# Design review: a minibinder for a CRM domain-containing protein

The target is a CRM domain-containing protein, possibly just one domain of it, with this sequence: MEPLKGFQRSYLTKKAHNLSPVIMIGGNGLSDAVVDASDQELENHEMIKVKFVDYKEDRKNIAGELAEKTDAHLVRVIGNIAILYRYQPDHDKRIYHVPKTSHR

The starting design is a 79-residue minibinder: QNIKMKGKFTKKDFKIIEEMLNEFHKMLDEAIREGRPLPKMRIVIDAKNGSEIIIDLEKVKTLEELQAIKDEIKRLKNQ

The site on the target includes strand residues I23 to G26, K51 and V53, helical residues A33, V34, A37, Q40 and E41, and loop residues P21, V22, G27, N28, S31 and D54. All structures and outcomes here are computed, with nothing measured experimentally.

Each candidate is made from the current lead and compared with it. The first lead is the starting design, which cannot be placed reliably on the target.

## The binder's loop at position 48 and first helix

The first candidate carries K48→H, at a loop position with no established contacts. It ranks about level with the lead and is set aside. The histidine makes no consistent contact with the target.

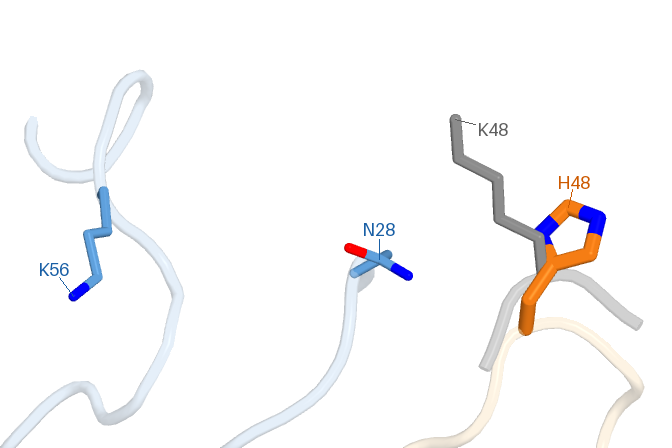
Binder K48→H near target N28 and K56, with the old side chain gray, the new one orange and target residues blue. Throughout, dashed lines are the polar contacts of just the one model drawn; the description keeps to bonds found in a majority of the models.

E23→W replaces a glutamate in the binder's first helix, also without known partners. This candidate ranks lower. Its placement remains uncertain, so no contact explains the decline.

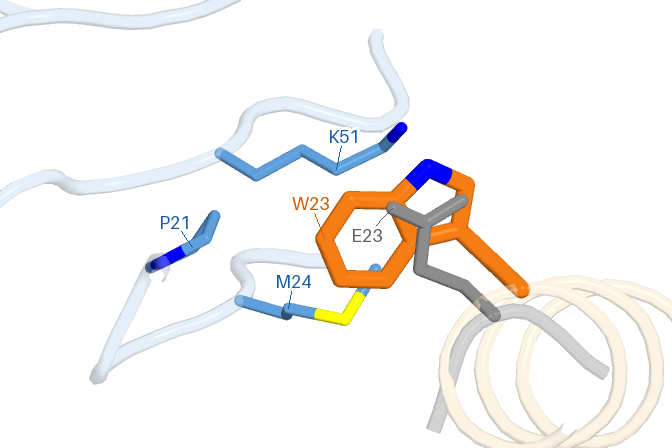
Binder E23→W with target P21, M24 and K51.

In the same helix, M20→L substitutes a branched side chain for a methionine whose contacts are still undefined. The modelled interaction gets weaker. No reliable arrangement emerges, though the result suggests that hydrophobicity alone is insufficient here.

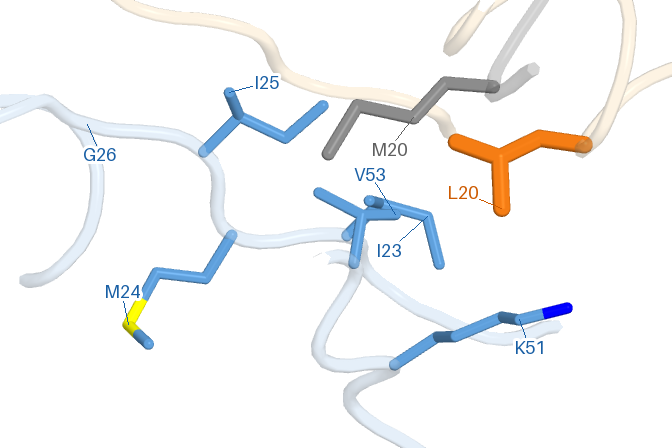
Binder M20→L with target I23 to G26, K51 and V53.

## The binder's second strand

V44→R puts a long, positive side chain in place of a strand valine with no assigned partners. The candidate ranks lower. It still lacks a dependable placement, leaving the cause open.

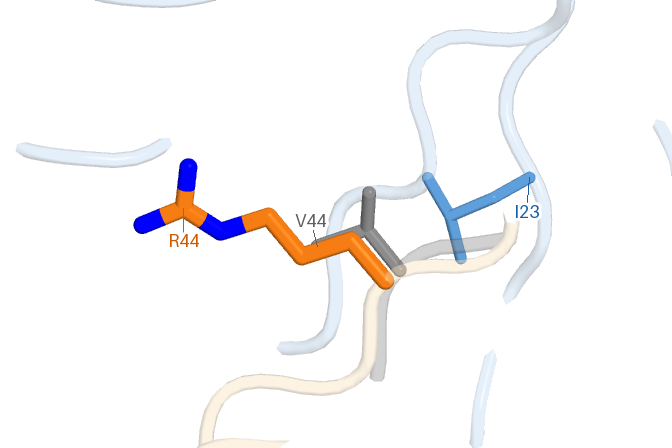
Binder V44→R near target I23, with the old binder superimposed on the new pose.

Two positions along, D46→T exchanges an aspartate, likewise unplaced, for threonine. It ranks far higher and becomes the current lead. The binder now has a defined position: its T46 forms backbone-to-backbone hydrogen bonds with target G26 and N28, rests against N28 and S31, and hydrogen-bonds to S31. Threonine favors extended backbones and offers an uncharged hydroxyl, which probably helps this strand pair with the target.

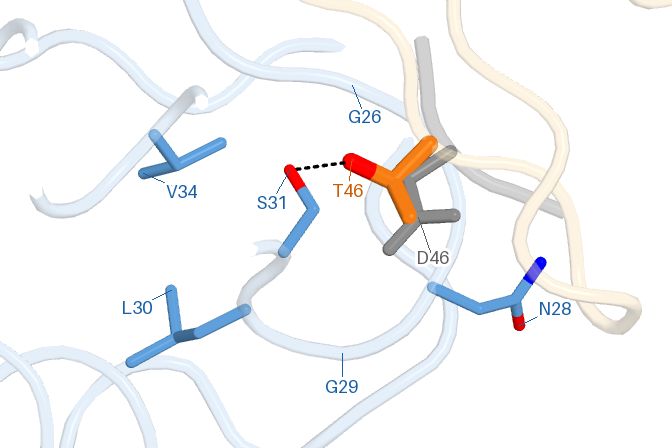
Binder D46→T with target G26, N28, S31 and V34.

## The helix face and flanking loops

M20→Y changes a methionine that, in the new lead, lies against target M24, I25 and V53. The modelled interaction gets much weaker. The binder loses its defined placement, plausibly because a rigid ring cannot fit where the flexible chain did.

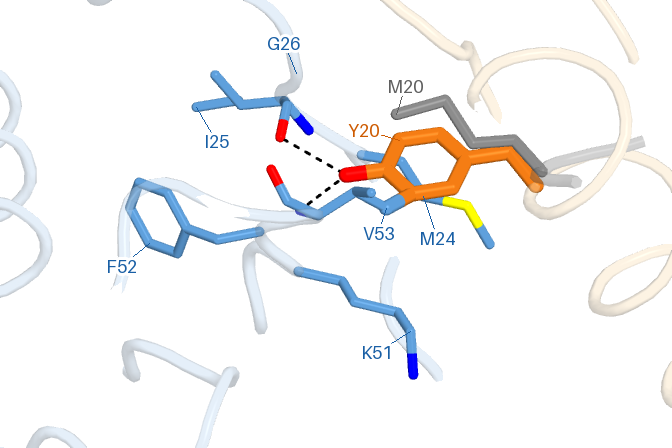
Binder M20→Y with target M24 to G26 and K51 to V53.

Binder K40, in a loop, only grazes target P21 and V22. With K40→W, the candidate ranks far lower. Tryptophan reaches target V22, E41, H45 and I48, and other contacts appear elsewhere, but binder E23 stops packing against target M24 and K51. The large ring may shift the binder away from a better fit.

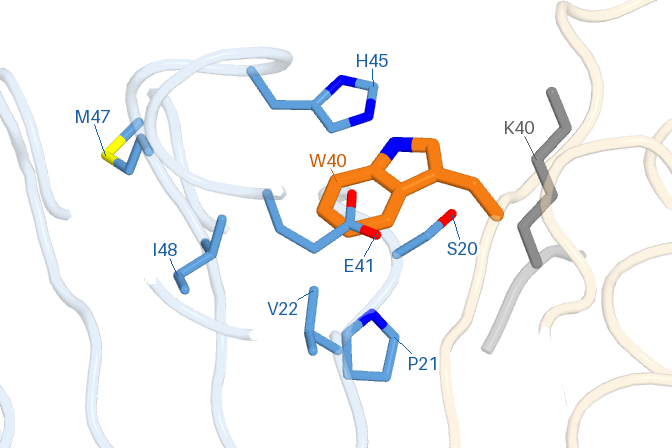
Binder K40→W with target P21, V22, E41, H45 and I48.

K48→E reverses the charge of a loop residue resting on target N28. The ranking hardly moves, and the lead keeps lysine. Glutamate just brushes N28, suggesting that charge matters little here.

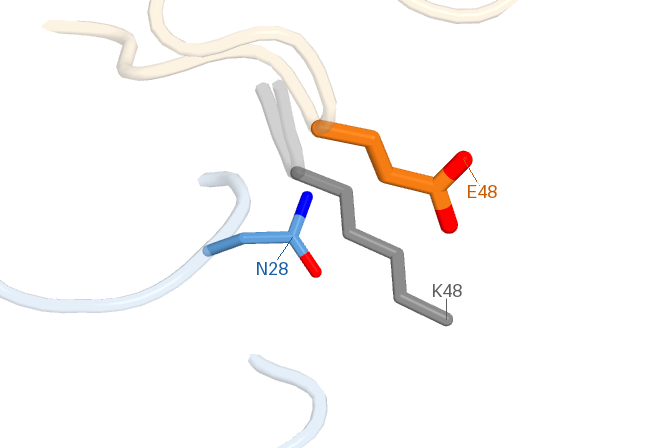
Binder K48→E beside target N28.

M20→Q offers a polar side chain of similar length where methionine meets target M24, I25 and V53. This candidate ranks far lower. Glutamine retains only M24, and although binder I16 gains target V53, binder E23 loses its packing on target M24 and K51. An amide is probably a poor match for this nonpolar patch.

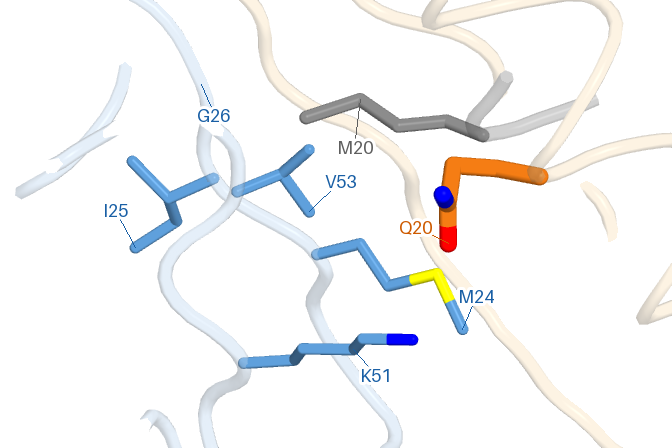
Binder M20→Q with target M24, I25, G26, K51 and V53.

Binder M41, in the loop before the second strand, spans target P21, V22, I23 and M24. The mutation M41→D makes the modelled interaction much weaker. The binder can no longer be positioned with confidence, likely because a short, charged residue cannot cover this hydrophobic stretch.

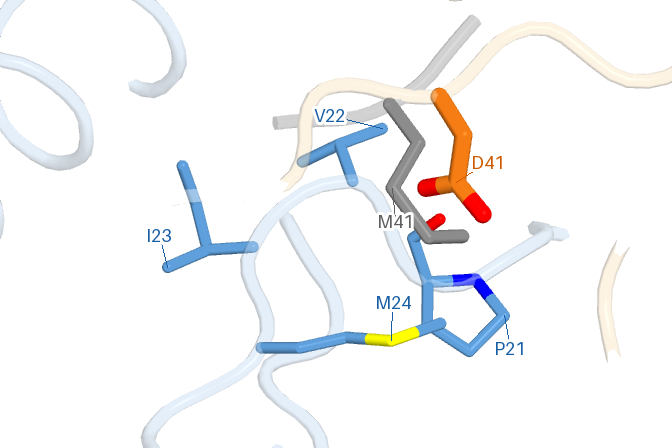
Binder M41→D with target P21 to M24.

## The ends of the paired strand

R42→V replaces an arginine that pairs its backbone with target V22 and M24, hydrogen-bonds to target Q40 and forms a salt bridge with target E41. The candidate ranks lower. Valine preserves the backbone pairing but neither of the other bonds, so a long, polar side chain may better suit the neighboring target helix.

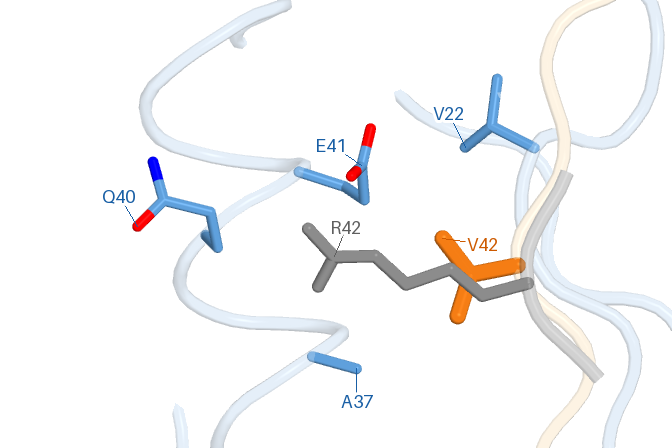
Binder R42→V with target V22, A37, Q40 and E41.

Beyond the strand's other end, K48→T shortens the residue lying against target N28. The modelled interaction gets weaker. Threonine still touches N28, binder V44 gains target A33, and binder K12 is no longer close to the similarly charged target K56. These changes do not explain the decline.

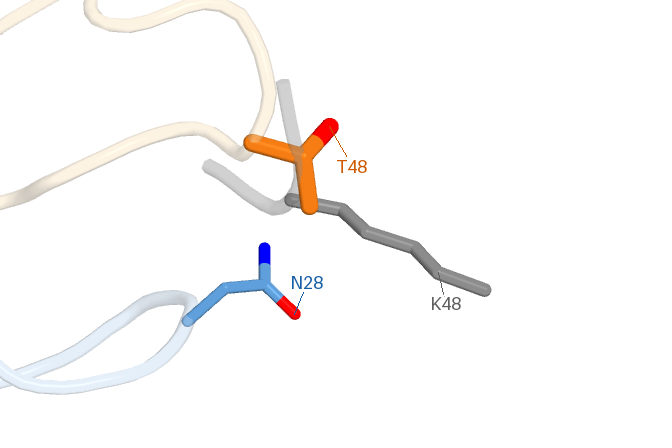
Binder K48→T beside target N28.

## The helix over target M24 and K51

F24→I removes a ring from the binder's helix that makes only glancing contact with target M24. It ranks far lower. Isoleucine actually packs against M24, while binder I54 loses target A33. The phenylalanine may support the binder's own fold, although the interface contacts cannot establish that.

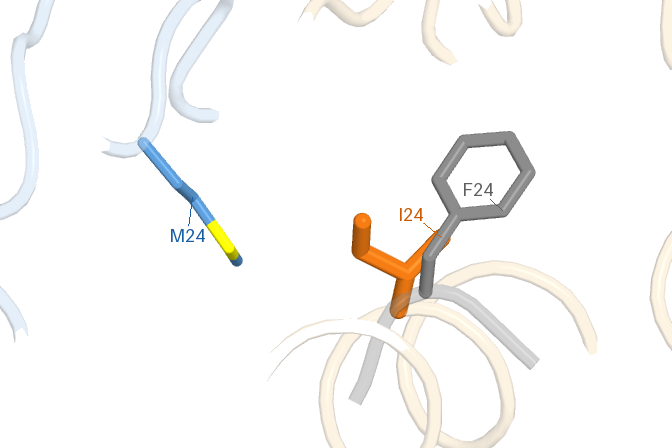
Binder F24→I beside target M24.

Binder E23 lies against target M24 and K51 and forms a salt bridge with the latter. After E23→Y, the modelled interaction is much weaker. Tyrosine touches both residues, and binder I43 gains target M24, but the salt bridge is gone. Lost charge pairing is a likely cause, consistent with the earlier tryptophan result.

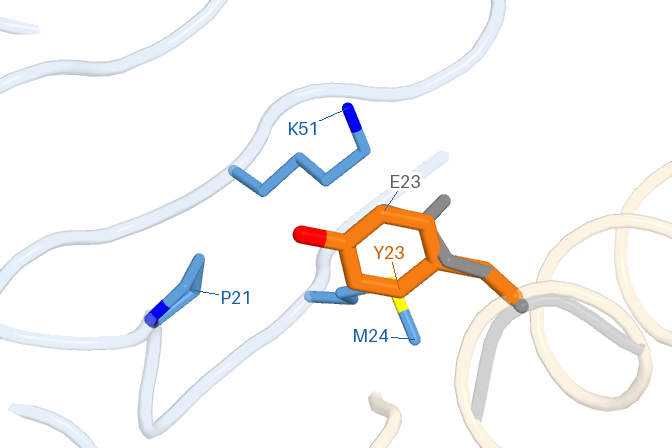
Binder E23→Y with target P21, M24 and K51.

## The middle of the paired strand

V44→F enlarges a residue that touches target V34 and shares backbone hydrogen bonds with target M24 and G26. The candidate ranks far higher and becomes the current lead, retaining T46. Phenylalanine keeps those bonds and contacts target I23, A33, V34 and A37, apparently filling a hydrophobic space between strand and helix that would suit arginine poorly. Binder I43 also gains target M24. The advance comes despite the loss of binder E23's packing on target K51, binder R42's bond to target Q40 and binder I54's contact with target A33.

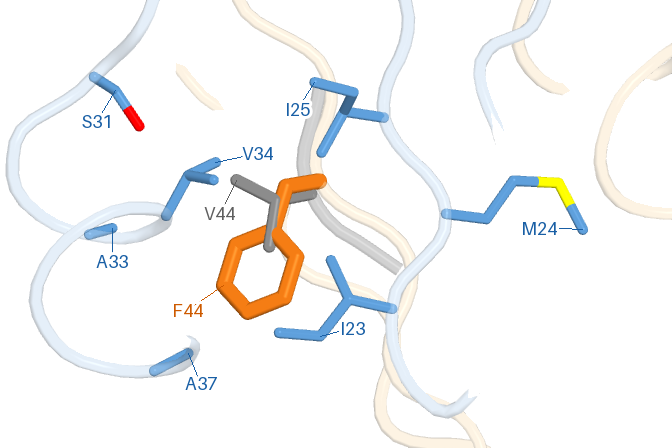
Binder V44→F with target I23, M24, A33, V34 and A37.

The adjacent binder residue, I45, sits on target G26. With I45→F, the modelled interaction gets stronger, and this mutation joins the lead. The ring covers target G26 and G27, probably because glycines leave the backbone open to a flat side chain. Binder E23 regains its packing on target K51, and binder T46 adds a hydrogen bond involving backbone with target N28.

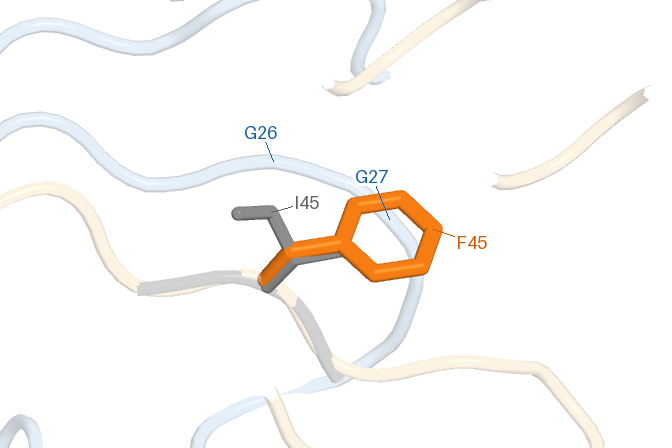
Binder I45→F with target G26 and G27.

## Contacts around target V53 and E41

M20→V shortens the helix methionine, which now touches target M24, I25, G26 and V53. This candidate ranks far lower. Valine holds M24 and V53 but misses I25 and G26. Together, the substitutions here suggest a need for a long, flexible, nonpolar chain.

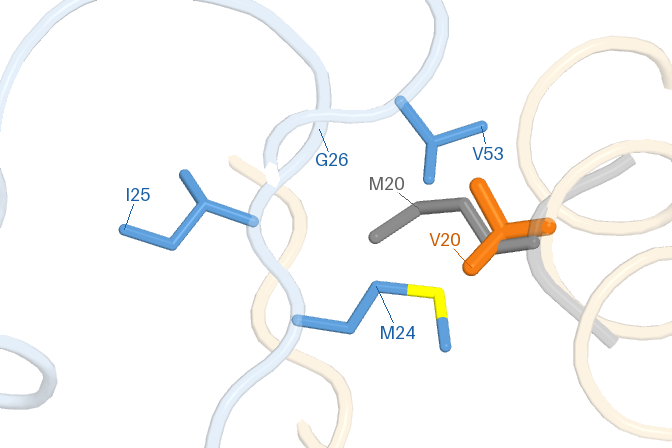
Binder M20→V with target M24, I25, G26 and V53.

R42→K conserves the charge of a residue that pairs with the backbone of target V22 and M24 and bridges to target E41. The ranking is essentially unchanged, so arginine stays. Lysine keeps only the backbone bonds, implying that the salt bridge is dispensable in this lead. Length or positive charge may distinguish it from valine, which was tested in an earlier lead.

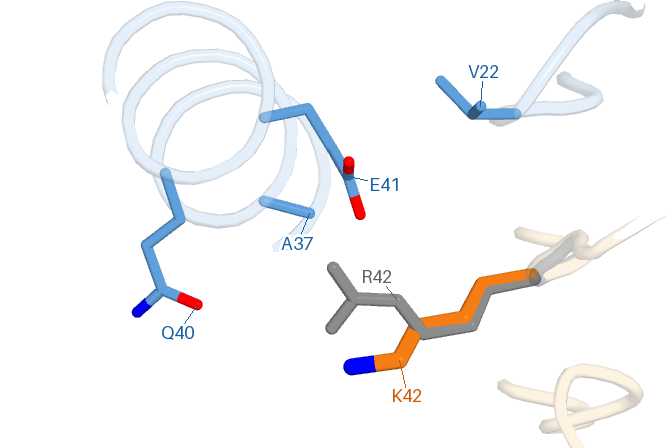
Binder R42→K with target V22, A37, Q40 and E41.

E19→Y replaces a helix glutamate that touches target V53 and sits near the negative charge of target D54. The modelled interaction stays about the same, and the lead stands. Tyrosine contacts both residues and removes the like-charge pairing, but binder E23 loses its packing on target K51. These effects may cancel.

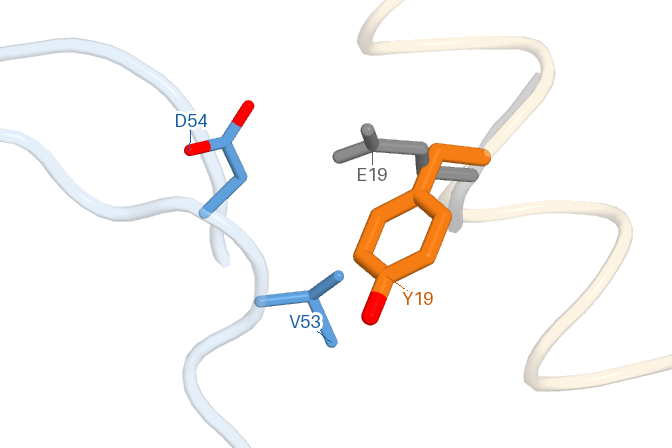
Binder E19→Y with target V53 and D54.

## The interface as a whole

The best design carries V44→F/I45→F/D46→T, ranks far higher than the start and has a confidently predicted interface. Its sequence is: QNIKMKGKFTKKDFKIIEEMLNEFHKMLDEAIREGRPLPKMRIFFTAKNGSEIIIDLEKVKTLEELQAIKDEIKRLKNQ

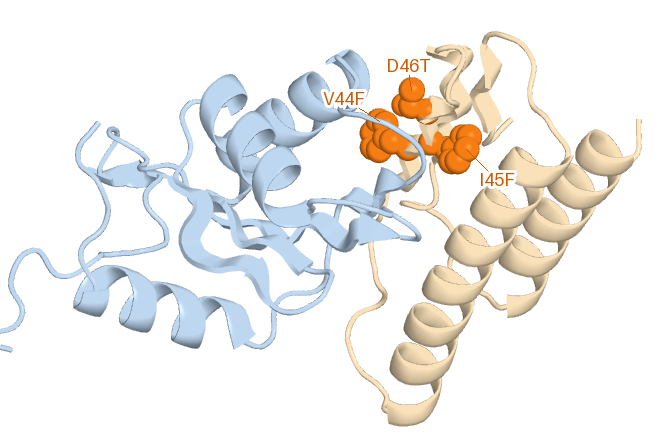
The final complex, with the target pale blue, the binder pale orange and side chains that differ from the start as orange spheres.

The predictions favor a binder strand whose positions 42, 44 and 46 pair with the backbone of target V22, M24, G26 and N28. Along it, they prefer threonine at 46, phenylalanine at 44 between target I23 and the helix bearing V34, and phenylalanine at 45 over the target's glycines. Position 42 accepts arginine or lysine.

Around that strand, they favor methionines at binder positions 20 and 41 to cover the hydrophobic surface around target M24, glutamate at 23 opposite target K51, and phenylalanine at 24. Binder position 19 tolerates tyrosine, and 48 tolerates glutamate but fares worse with threonine.

The binder changes they disfavor are branched, aromatic or polar replacements at 20, aromatic rings at 23, isoleucine at 24, tryptophan at 40, valine at 42, and charged residues facing hydrophobic surface, as with aspartate at 41 or arginine at 44.